# Notebook: a minibinder against restriction endonuclease subunit S

Target, a bacterial restriction endonuclease subunit S: MSGLNFLNKLLDGVDVEWLSLGELGDFIRGNGLQKKDFVESGFPAIHYGQIYTRYGLSADKTFTYVLPELANKLRKAQKNDLLLATTSENDEDVVKPLAWLGDNVAISGDMMLFRHEQNVKYLAYFFQSEIFQTQKMKYITGAKVRRVSSGDLSKIKIPIPCSNNPEKSLAIQSEIVRILDKFTALTAELTAELNMRKKQYNYYRDQLLSFKEGEVEWKTLGEIGNFTYGYAAKAMDSGDARFVRITDINP

Starting binder, a minibinder: MFNKRVNVTFIDKDGNTKEFTTTLIDLFFIILFKYGVEDLKVEGDYLYVYTKDGDVFIVDLEN

Folding the sequences together gives this model.
Amino acid sequence: MSGLNFLNKLLDGVDVEWLSLGELGDFIRGNGLQKKDFVESGFPAIHYGQIYTRYGLSADKTFTYVLPELANKLRKAQKNDLLLATTSENDEDVVKPLAWLGDNVAISGDMMLFRHEQNVKYLAYFFQSEIFQTQKMKYITGAKVRRVSSGDLSKIKIPIPCSNNPEKSLAIQSEIVRILDKFTALTAELTAELNMRKKQYNYYRDQLLSFKEGEVEWKTLGEIGNFTYGYAAKAMDSGDARFVRITDINP
Amino acid sequence: MFNKRVNVTFIDKDGNTKEFTTTLIDLFFIILFKYGVEDLKVEGDYLYVYTKDGDVFIVDLEN
Repeated sequence: MSGLNFLNKLLDGVDVEWLSLGELGDFIRGNGLQKKDFVESGFPAIHYGQIYTRYGLSADKTFTYVLPELANKLRKAQKNDLLLATTSENDEDVVKPLAWLGDNVAISGDMMLFRHEQNVKYLAYFFQSEIFQTQKMKYITGAKVRRVSSGDLSKIKIPIPCSNNPEKSLAIQSEIVRILDKFTALTAELTAELNMRKKQYNYYRDQLLSFKEGEVEWKTLGEIGNFTYGYAAKAMDSGDARFVRITDINP
Repeated sequence: MFNKRVNVTFIDKDGNTKEFTTTLIDLFFIILFKYGVEDLKVEGDYLYVYTKDGDVFIVDLEN
């Protein structure tokens, strides 16, 4: 029994309707834009590759622009559209979401916008869930370049609270987003602190290992004795300290 | 981060305990829809999520 079945049982009894993406909105494919079309200023634009490499969960501004003449010919997303990168080299990344919170933006091929009446960050958060990913995996095609069609995406189900009362539903979705934003900020801070502690441990362990590998020089010179000992007492991870010890005859 | 699987201990208000593995984002959706959040606290490598009914989810972030 997978953990997903347990999670589904925990959701039982919540006033939530599971609706397909096809019931919630429409997919509209991007077109025409290539990275060579970017200019330093102009009409804001997003290339699908940037969804993987430059953007997080949401954005209201772009890093890149196109000439207005080109923008007139390109598909435009609007505030509250969900932007989806629809091609990738791996299963986890395909259909990576970007909640668009800005004004009109031009979008490239190999991506879609999903236009809907929900909270776009609520949708973006759910797209990252294992519940969503499990459904998505059934529809992935392609050997080297993974793709998911809009027709298949339209079948994926999303939990909508209080679906019969749109104003209340959006209020609940907004509250959920507010809480999820707090969770992600808190867990990001904790992860960063843990990584810093690991780096600090690795640094001290590496310094200790380097000191031990140079210890023969200490003993033969004599003049740097106790002072250097005190300084080298910090612990560090082994890292890449690849000094060959001249005393490695008997460990 | 959001797709990382974590070990979770659930303790209801009567002390009954259940352990399971899930992702952080799936867990957050479950807590929000089923229980409601009263408070969040961090202690050591653990995140504690207190529900409105007096339950607690203990999340091991080191995993």

The complexes here are computer models, and each effect on binding is a prediction scored from those models, not a laboratory measurement.

## Helix 1 and the strands before it

The first mutant carries two mutations, F33M in helix 1 and E62S in the loop at the C-terminal end. Together, F33M and E62S are predicted to strengthen binding to the target. In the starting binder, F33 touches the target's L11, V14, V16, Y122, P159, P161 and I176. M33 keeps only V16, Y122 and P159, while residue 62 stays at the margin near L194 and K198 either way. The smaller set of contacts doesn't explain the gain, and the two mutations aren't separated. Both are carried forward.

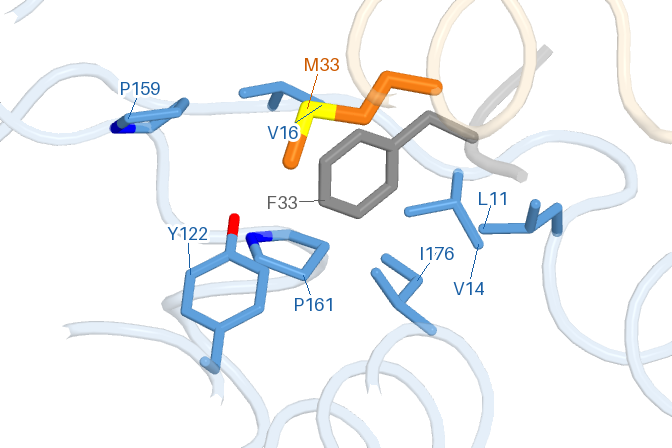
F33M in close-up, with the old side chain gray, the new one orange and the target's residues, including L11, V16, Y122 and I176, blue. Each close-up shows one of several predicted models, with close polar atoms joined by dashes; the text counts only contacts that most of the models share.

The next mutant combines R5L, in strand 1, with F28S, in helix 1. Relative to the current lead, R5L and F28S together make the interaction with the target weaker, by prediction. R5 forms a salt bridge with the target's E130, and L5 has no steady contact to replace it. S28 still reaches L180 and F183, as F28 does, but it is small and polar beside two greasy residues. Either change could plausibly cost binding, and the pair can't say which does. The current lead stays as it is.

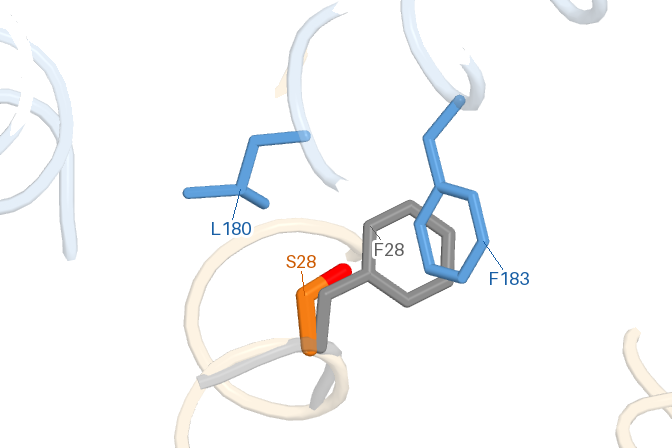
F28S beside the target's L180 and F183, with the old binder laid onto the new pose.

T22M is a single mutation in strand 2. Following T22M, the target is expected to be bound better than by the current lead. T22 has no steady contact with the target, whereas M22 lies against the target's F6. A likely reason is that a longer, greasy side chain finds an aromatic partner that threonine doesn't reach. The modelled pose also shifts, and F29 gains contact with the target's I176, so M22 may not account for everything. T22M joins the lead.

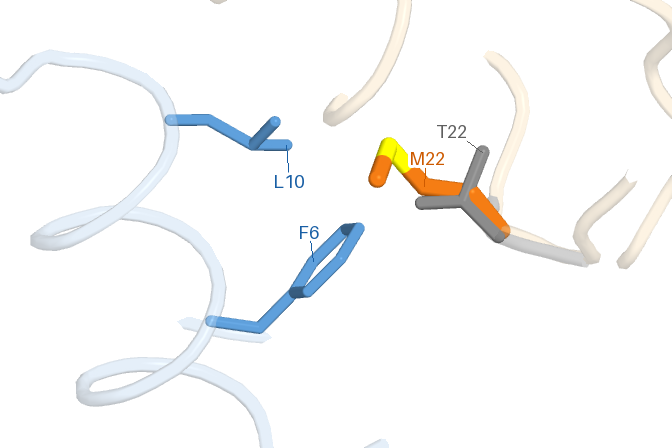
T22M near the target's F6 and L10, with the old binder laid onto the new pose.

## The middle of helix 1

F29L shortens an aromatic side chain in helix 1. F29L is predicted to weaken binding to the target greatly. F29 sits among the target's Y122, Y125, F126, I176 and L180. L29 keeps only a slight touch on Y122 and F126. Leucine is greasy too, so the loss probably reflects missing size and aromaticity rather than polarity. The pose moves as well, and V42 loses its contact with the target's L186. F29 stays in the lead.

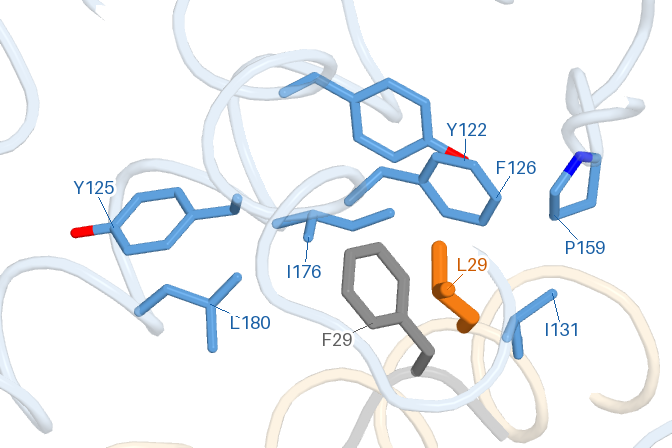
F29L in close-up, with the target's Y122, Y125, F126, I176 and L180 among the residues drawn.

L32I swaps one greasy side chain for another of the same size, also in helix 1. Relative to the current lead, L32I makes the computed interaction with the target stronger. L32 packs against the target's I176, I179 and L180; I32 keeps all three and adds F183. The branched side chain seems to suit this greasy patch slightly better in shape. Neighboring contacts rearrange in both directions, so that reading is tentative. I32 is carried forward.

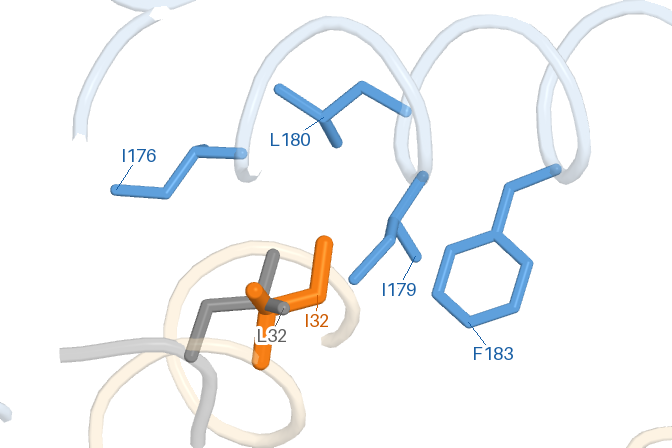
L32I against the target's I176, I179, L180 and F183.

The next mutant changes two greasy positions of the helix at once, with I25K and I32T. Following I25K and I32T, the target is expected to be bound much worse than by the current lead. I25 rests on the target's Y125 and S129; K25 turns to Q128 instead and forms a hydrogen bond with it. T32 holds on to I176 and I179 but loses L180 and F183. Threonine is smaller and more polar than isoleucine, a poor match for that patch, though lysine at 25 may share the blame. Neither mutation is kept.

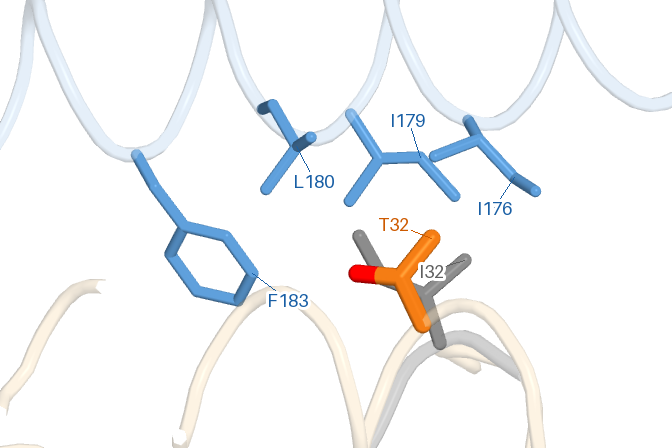
I32T, with the target's I176, I179, L180 and F183 drawn.

## Helix 1 and strand 3

This mutant pairs I25L, in helix 1, with L40F, in strand 3. Together, I25L and L40F are predicted to strengthen binding to the target. L25 keeps I25's contacts with the target's Y125 and S129 and adds Q128. L40 touches only F183, while F40 reaches F183, L186 and I249. The larger aromatic ring plausibly covers more of the greasy surface here, but the two mutations arrive together and the credit can't be divided. Both join the lead.

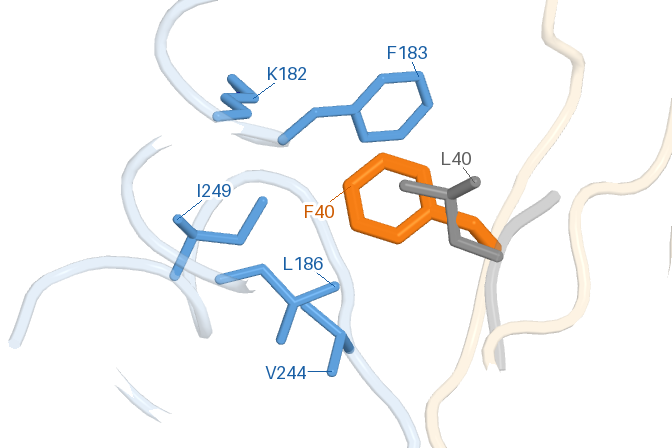
L40F near the target's K182, F183, L186, V244 and I249.

D45S removes a negative charge from the loop after strand 3. Relative to the current lead, D45S makes the interaction with the target neither stronger nor weaker, as modelled. D45 contacts the target's L194 and forms a salt bridge with R197. S45 has no charge to offer R197 and only grazes L190 and L194. Elsewhere, K34's side chain gains a hydrogen bond to the backbone of the target's L10, which might offset the loss. D45 remains in the lead.

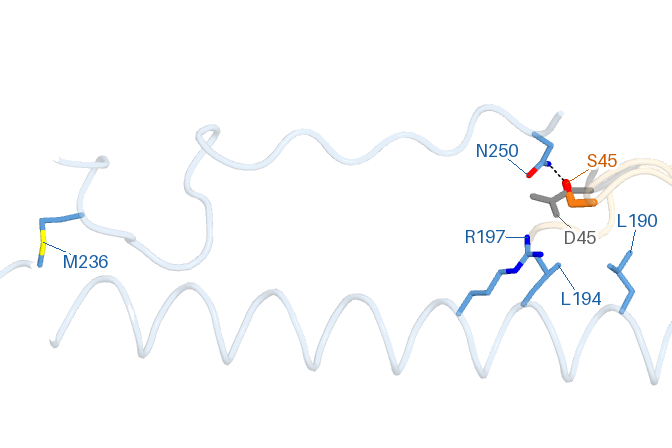
D45S in close-up, with L190, L194 and R197 among the target residues drawn.

The next mutant combines F28L, in helix 1, with D45M, in the loop after strand 3. Following F28L and D45M, the target is predicted to be bound about as well as by the current lead. F28 packs on the target's L180, F183 and T187; L28 keeps the first two and lets go of T187. M45 retains L194 but gives up the salt bridge with R197. Leucine is still greasy, which probably helps it stay on L180 and F183. Neither mutation is carried forward.

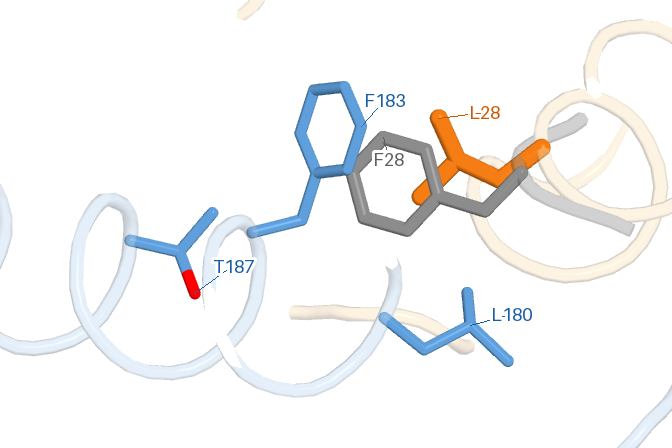
F28L beside the target's L180, F183 and T187.

## The N-terminal loop, strand 2 and the start of helix 1

F2L, in the N-terminal loop, is tried with T23V, in strand 2. Together, F2L and T23V are predicted to strengthen binding to the target. F2 lies against the target's Y125, Q128 and T184, while L2 only brushes T184 and T187. V23 keeps T23's contact with E130. On these contacts alone the mutant looks poorer, so they don't explain the gain, and the pair can't show which mutation matters. L2 and V23 both enter the lead.

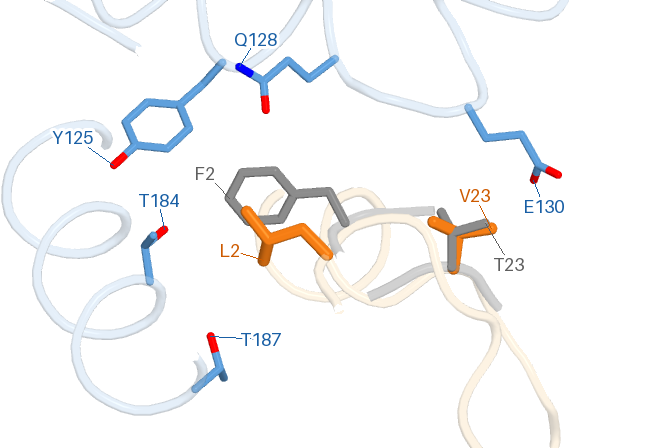
F2L and T23V, with the target's Y125, Q128, E130, T184 and T187 drawn.

The next mutant joins D26E, in helix 1, to L61K, in the C-terminal loop. Relative to the current lead, D26E and L61K together make the predicted interaction with the target much weaker. D26's side chain hydrogen bonds to the backbone of the target's E130 and I131, despite lying close to E130's like charge. E26 keeps those bonds and that awkward neighbor but loses S129. L61 packs on L190, a contact that K61 lacks, plausibly because a charged lysine suits a greasy partner poorly. The pose shifts too, so the cause stays shared. The lead is unchanged.

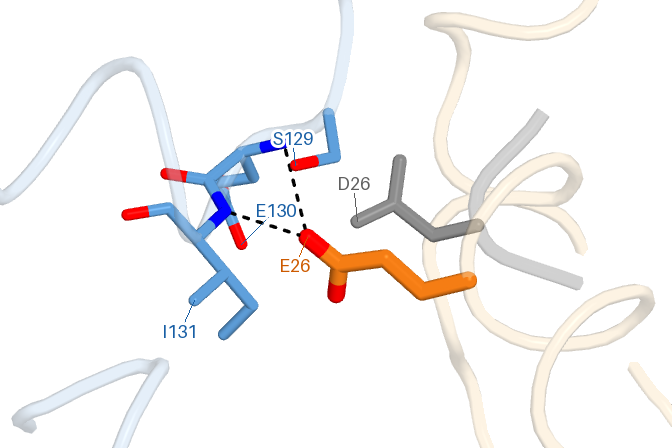
D26E near the target's S129, E130 and I131.

I32R puts a long, positively charged side chain in the middle of helix 1. Following I32R, the target is expected to be bound far worse than by the current lead. I32 packs on the target's I176, I179, L180 and F183. R32 keeps I176, picks up I172 and forms a salt bridge with E175, but leaves the other three. The new charge pair evidently doesn't make up for what is lost in the model, probably because arginine is a poor substitute for a greasy side chain here. I32 stays.

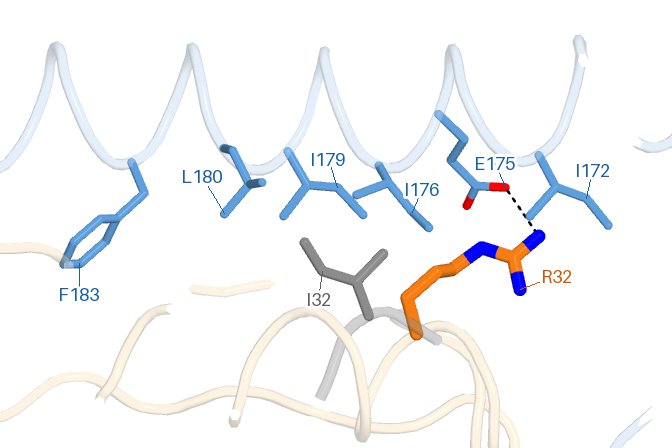
I32R in close-up, with the target's I172, E175, I176, I179, L180 and F183.

D26N takes the charge off position 26 while keeping nearly the same size. D26N is predicted to weaken binding to the target. D26 hydrogen bonds to the backbone of E130 and I131; N26 has a hydrogen bond to E130 alone and no longer touches S129. Removing a like charge from beside E130 might have been expected to help, but the lost bonding probably matters more. The salt bridge between the binder's R5 and the target's E130 also disappears. D26 is retained.

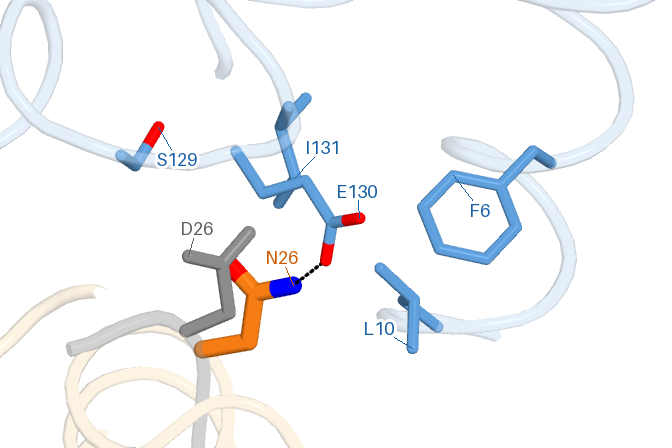
D26N, with S129, E130 and I131 among the target residues drawn.

## The loop after helix 1, strand 4 and the C-terminal loop

V37I adds a little greasy bulk in the loop after helix 1. Relative to the current lead, V37I makes the interaction with the target weaker, by prediction. V37 packs on the target's I179 and F183; I37 keeps F183 but trades I179 for I246. Nearby, F40 loses K182 and L61 loses L190. The extra bulk may not fit well here, though the contacts give only a partial explanation. V37 stays in the lead.

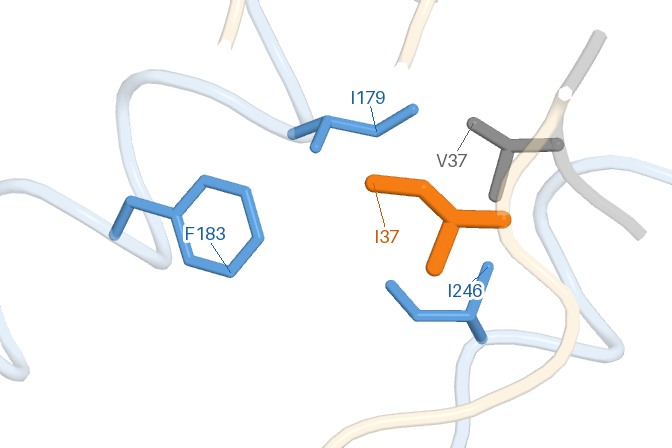
V37I beside the target's I179, F183 and I246.

The next mutant carries V49F, in strand 4, and L61V, in the C-terminal loop. Following V49F and L61V, the target is expected to be bound about as well as by the current lead. F49 still packs on the target's F183, as V49 does, and V61 still packs on L190, as L61 does. Both positions stay greasy, which fits the lack of change. Around them, L47 gains contacts while F28 and V37 each lose one. The lead keeps V49 and L61.

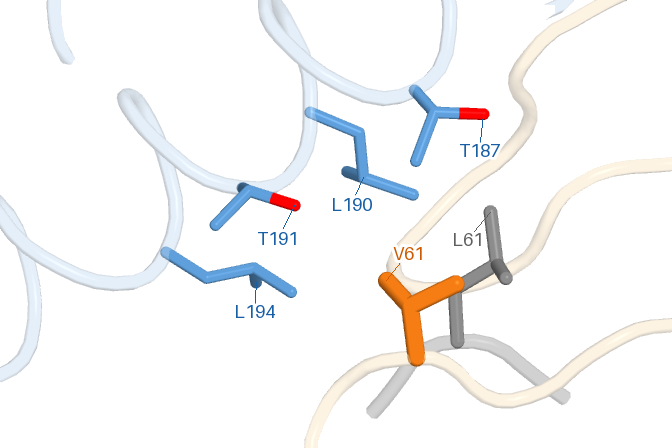
L61V near the target's T187, L190, T191 and L194.

V49I tests strand 4 by itself. V49I is predicted to leave binding to the target about unchanged. V49 and I49 both pack on the target's F183, and no other contact differs. One more carbon on an already greasy side chain seems to add little here. The lead keeps V49.

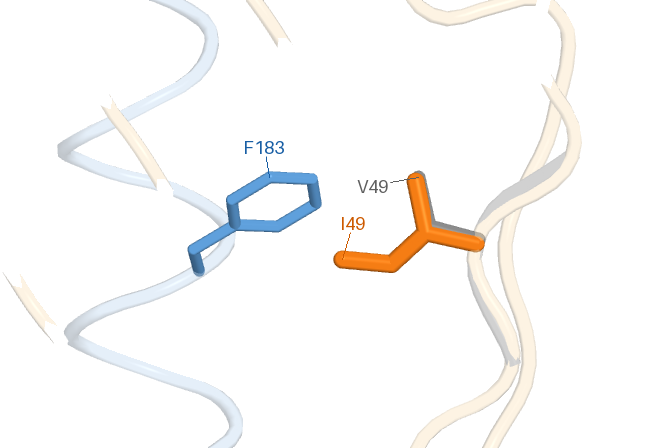
V49I against the target's F183.

K34R, at the end of helix 1, comes with L47I, in strand 4. Relative to the current lead, K34R and L47I together make the modelled interaction neither stronger nor weaker. R34 keeps K34's contact with the target's V14 and adds a side-chain hydrogen bond to the backbone of L10. I47 packs on L186 and L190, where L47 only grazes L186. Against these gains, F28 loses L180 and T187, which may be why nothing changes overall. Neither mutation is carried forward.

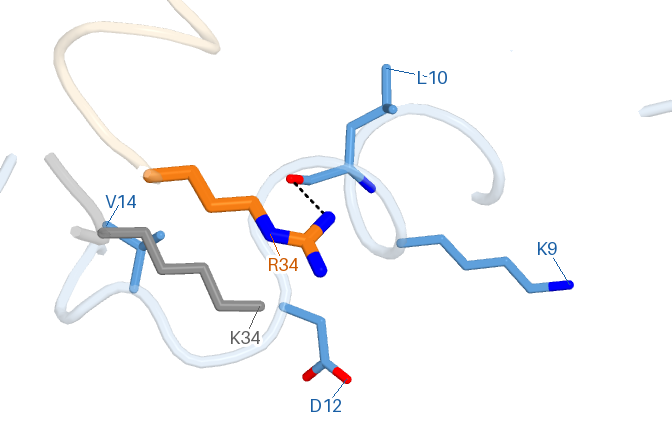
K34R, with the target's K9, L10, D12 and V14 drawn.

## The whole interface

The best design overall is the mutant that introduced F2L and T23V, on top of F33M, E62S, T22M, L32I, I25L and L40F. It is predicted to bind far better than the starting binder, and its modelled interface is confident.

Final binder: MLNKRVNVTFIDKDGNTKEFTMVLLDLFFIIIMKYGVEDFKVEGDYLYVYTKDGDVFIVDLSN

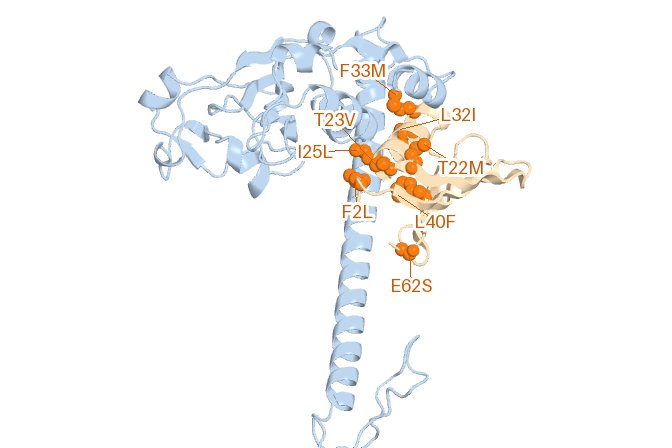
The whole final complex, with the target pale blue, the binder pale orange and the side chains that differ from the start shown as orange spheres.

## What this target wants from a binder

The predictions favor a greasy face on helix 1, set against the target's I176, I179, L180 and F183. Position 32 is its clearest test: isoleucine does better than leucine, arginine alone is far worse, and threonine is far worse in company with I25K. Position 29 wants a large aromatic among Y122, Y125 and F126, since even leucine costs a great deal. Position 28 seems to accept leucine as well as phenylalanine; serine there appears only in a weaker pair.

Beside the target's E130, the predictions favor aspartate at position 26, with its hydrogen bonds to the backbone of E130 and I131. Asparagine is worse, and glutamate falls far behind alongside L61K. R5's salt bridge with E130 looks worth keeping, though its loss was never tested alone.

Around this core, methionine at 22 is favored, on F6. Phenylalanine at 40 looks useful near F183 and L186, but it came with I25L. Valine is preferred to isoleucine at 37, while 49 tolerates several greasy side chains. Position 61 keeps its hold on L190 as leucine or valine, and lysine there is suspect. The salt bridge from D45 to R197 appears dispensable. Above all, the predictions advise against placing polar or charged side chains in the greasy center of helix 1, even when they find a new partner.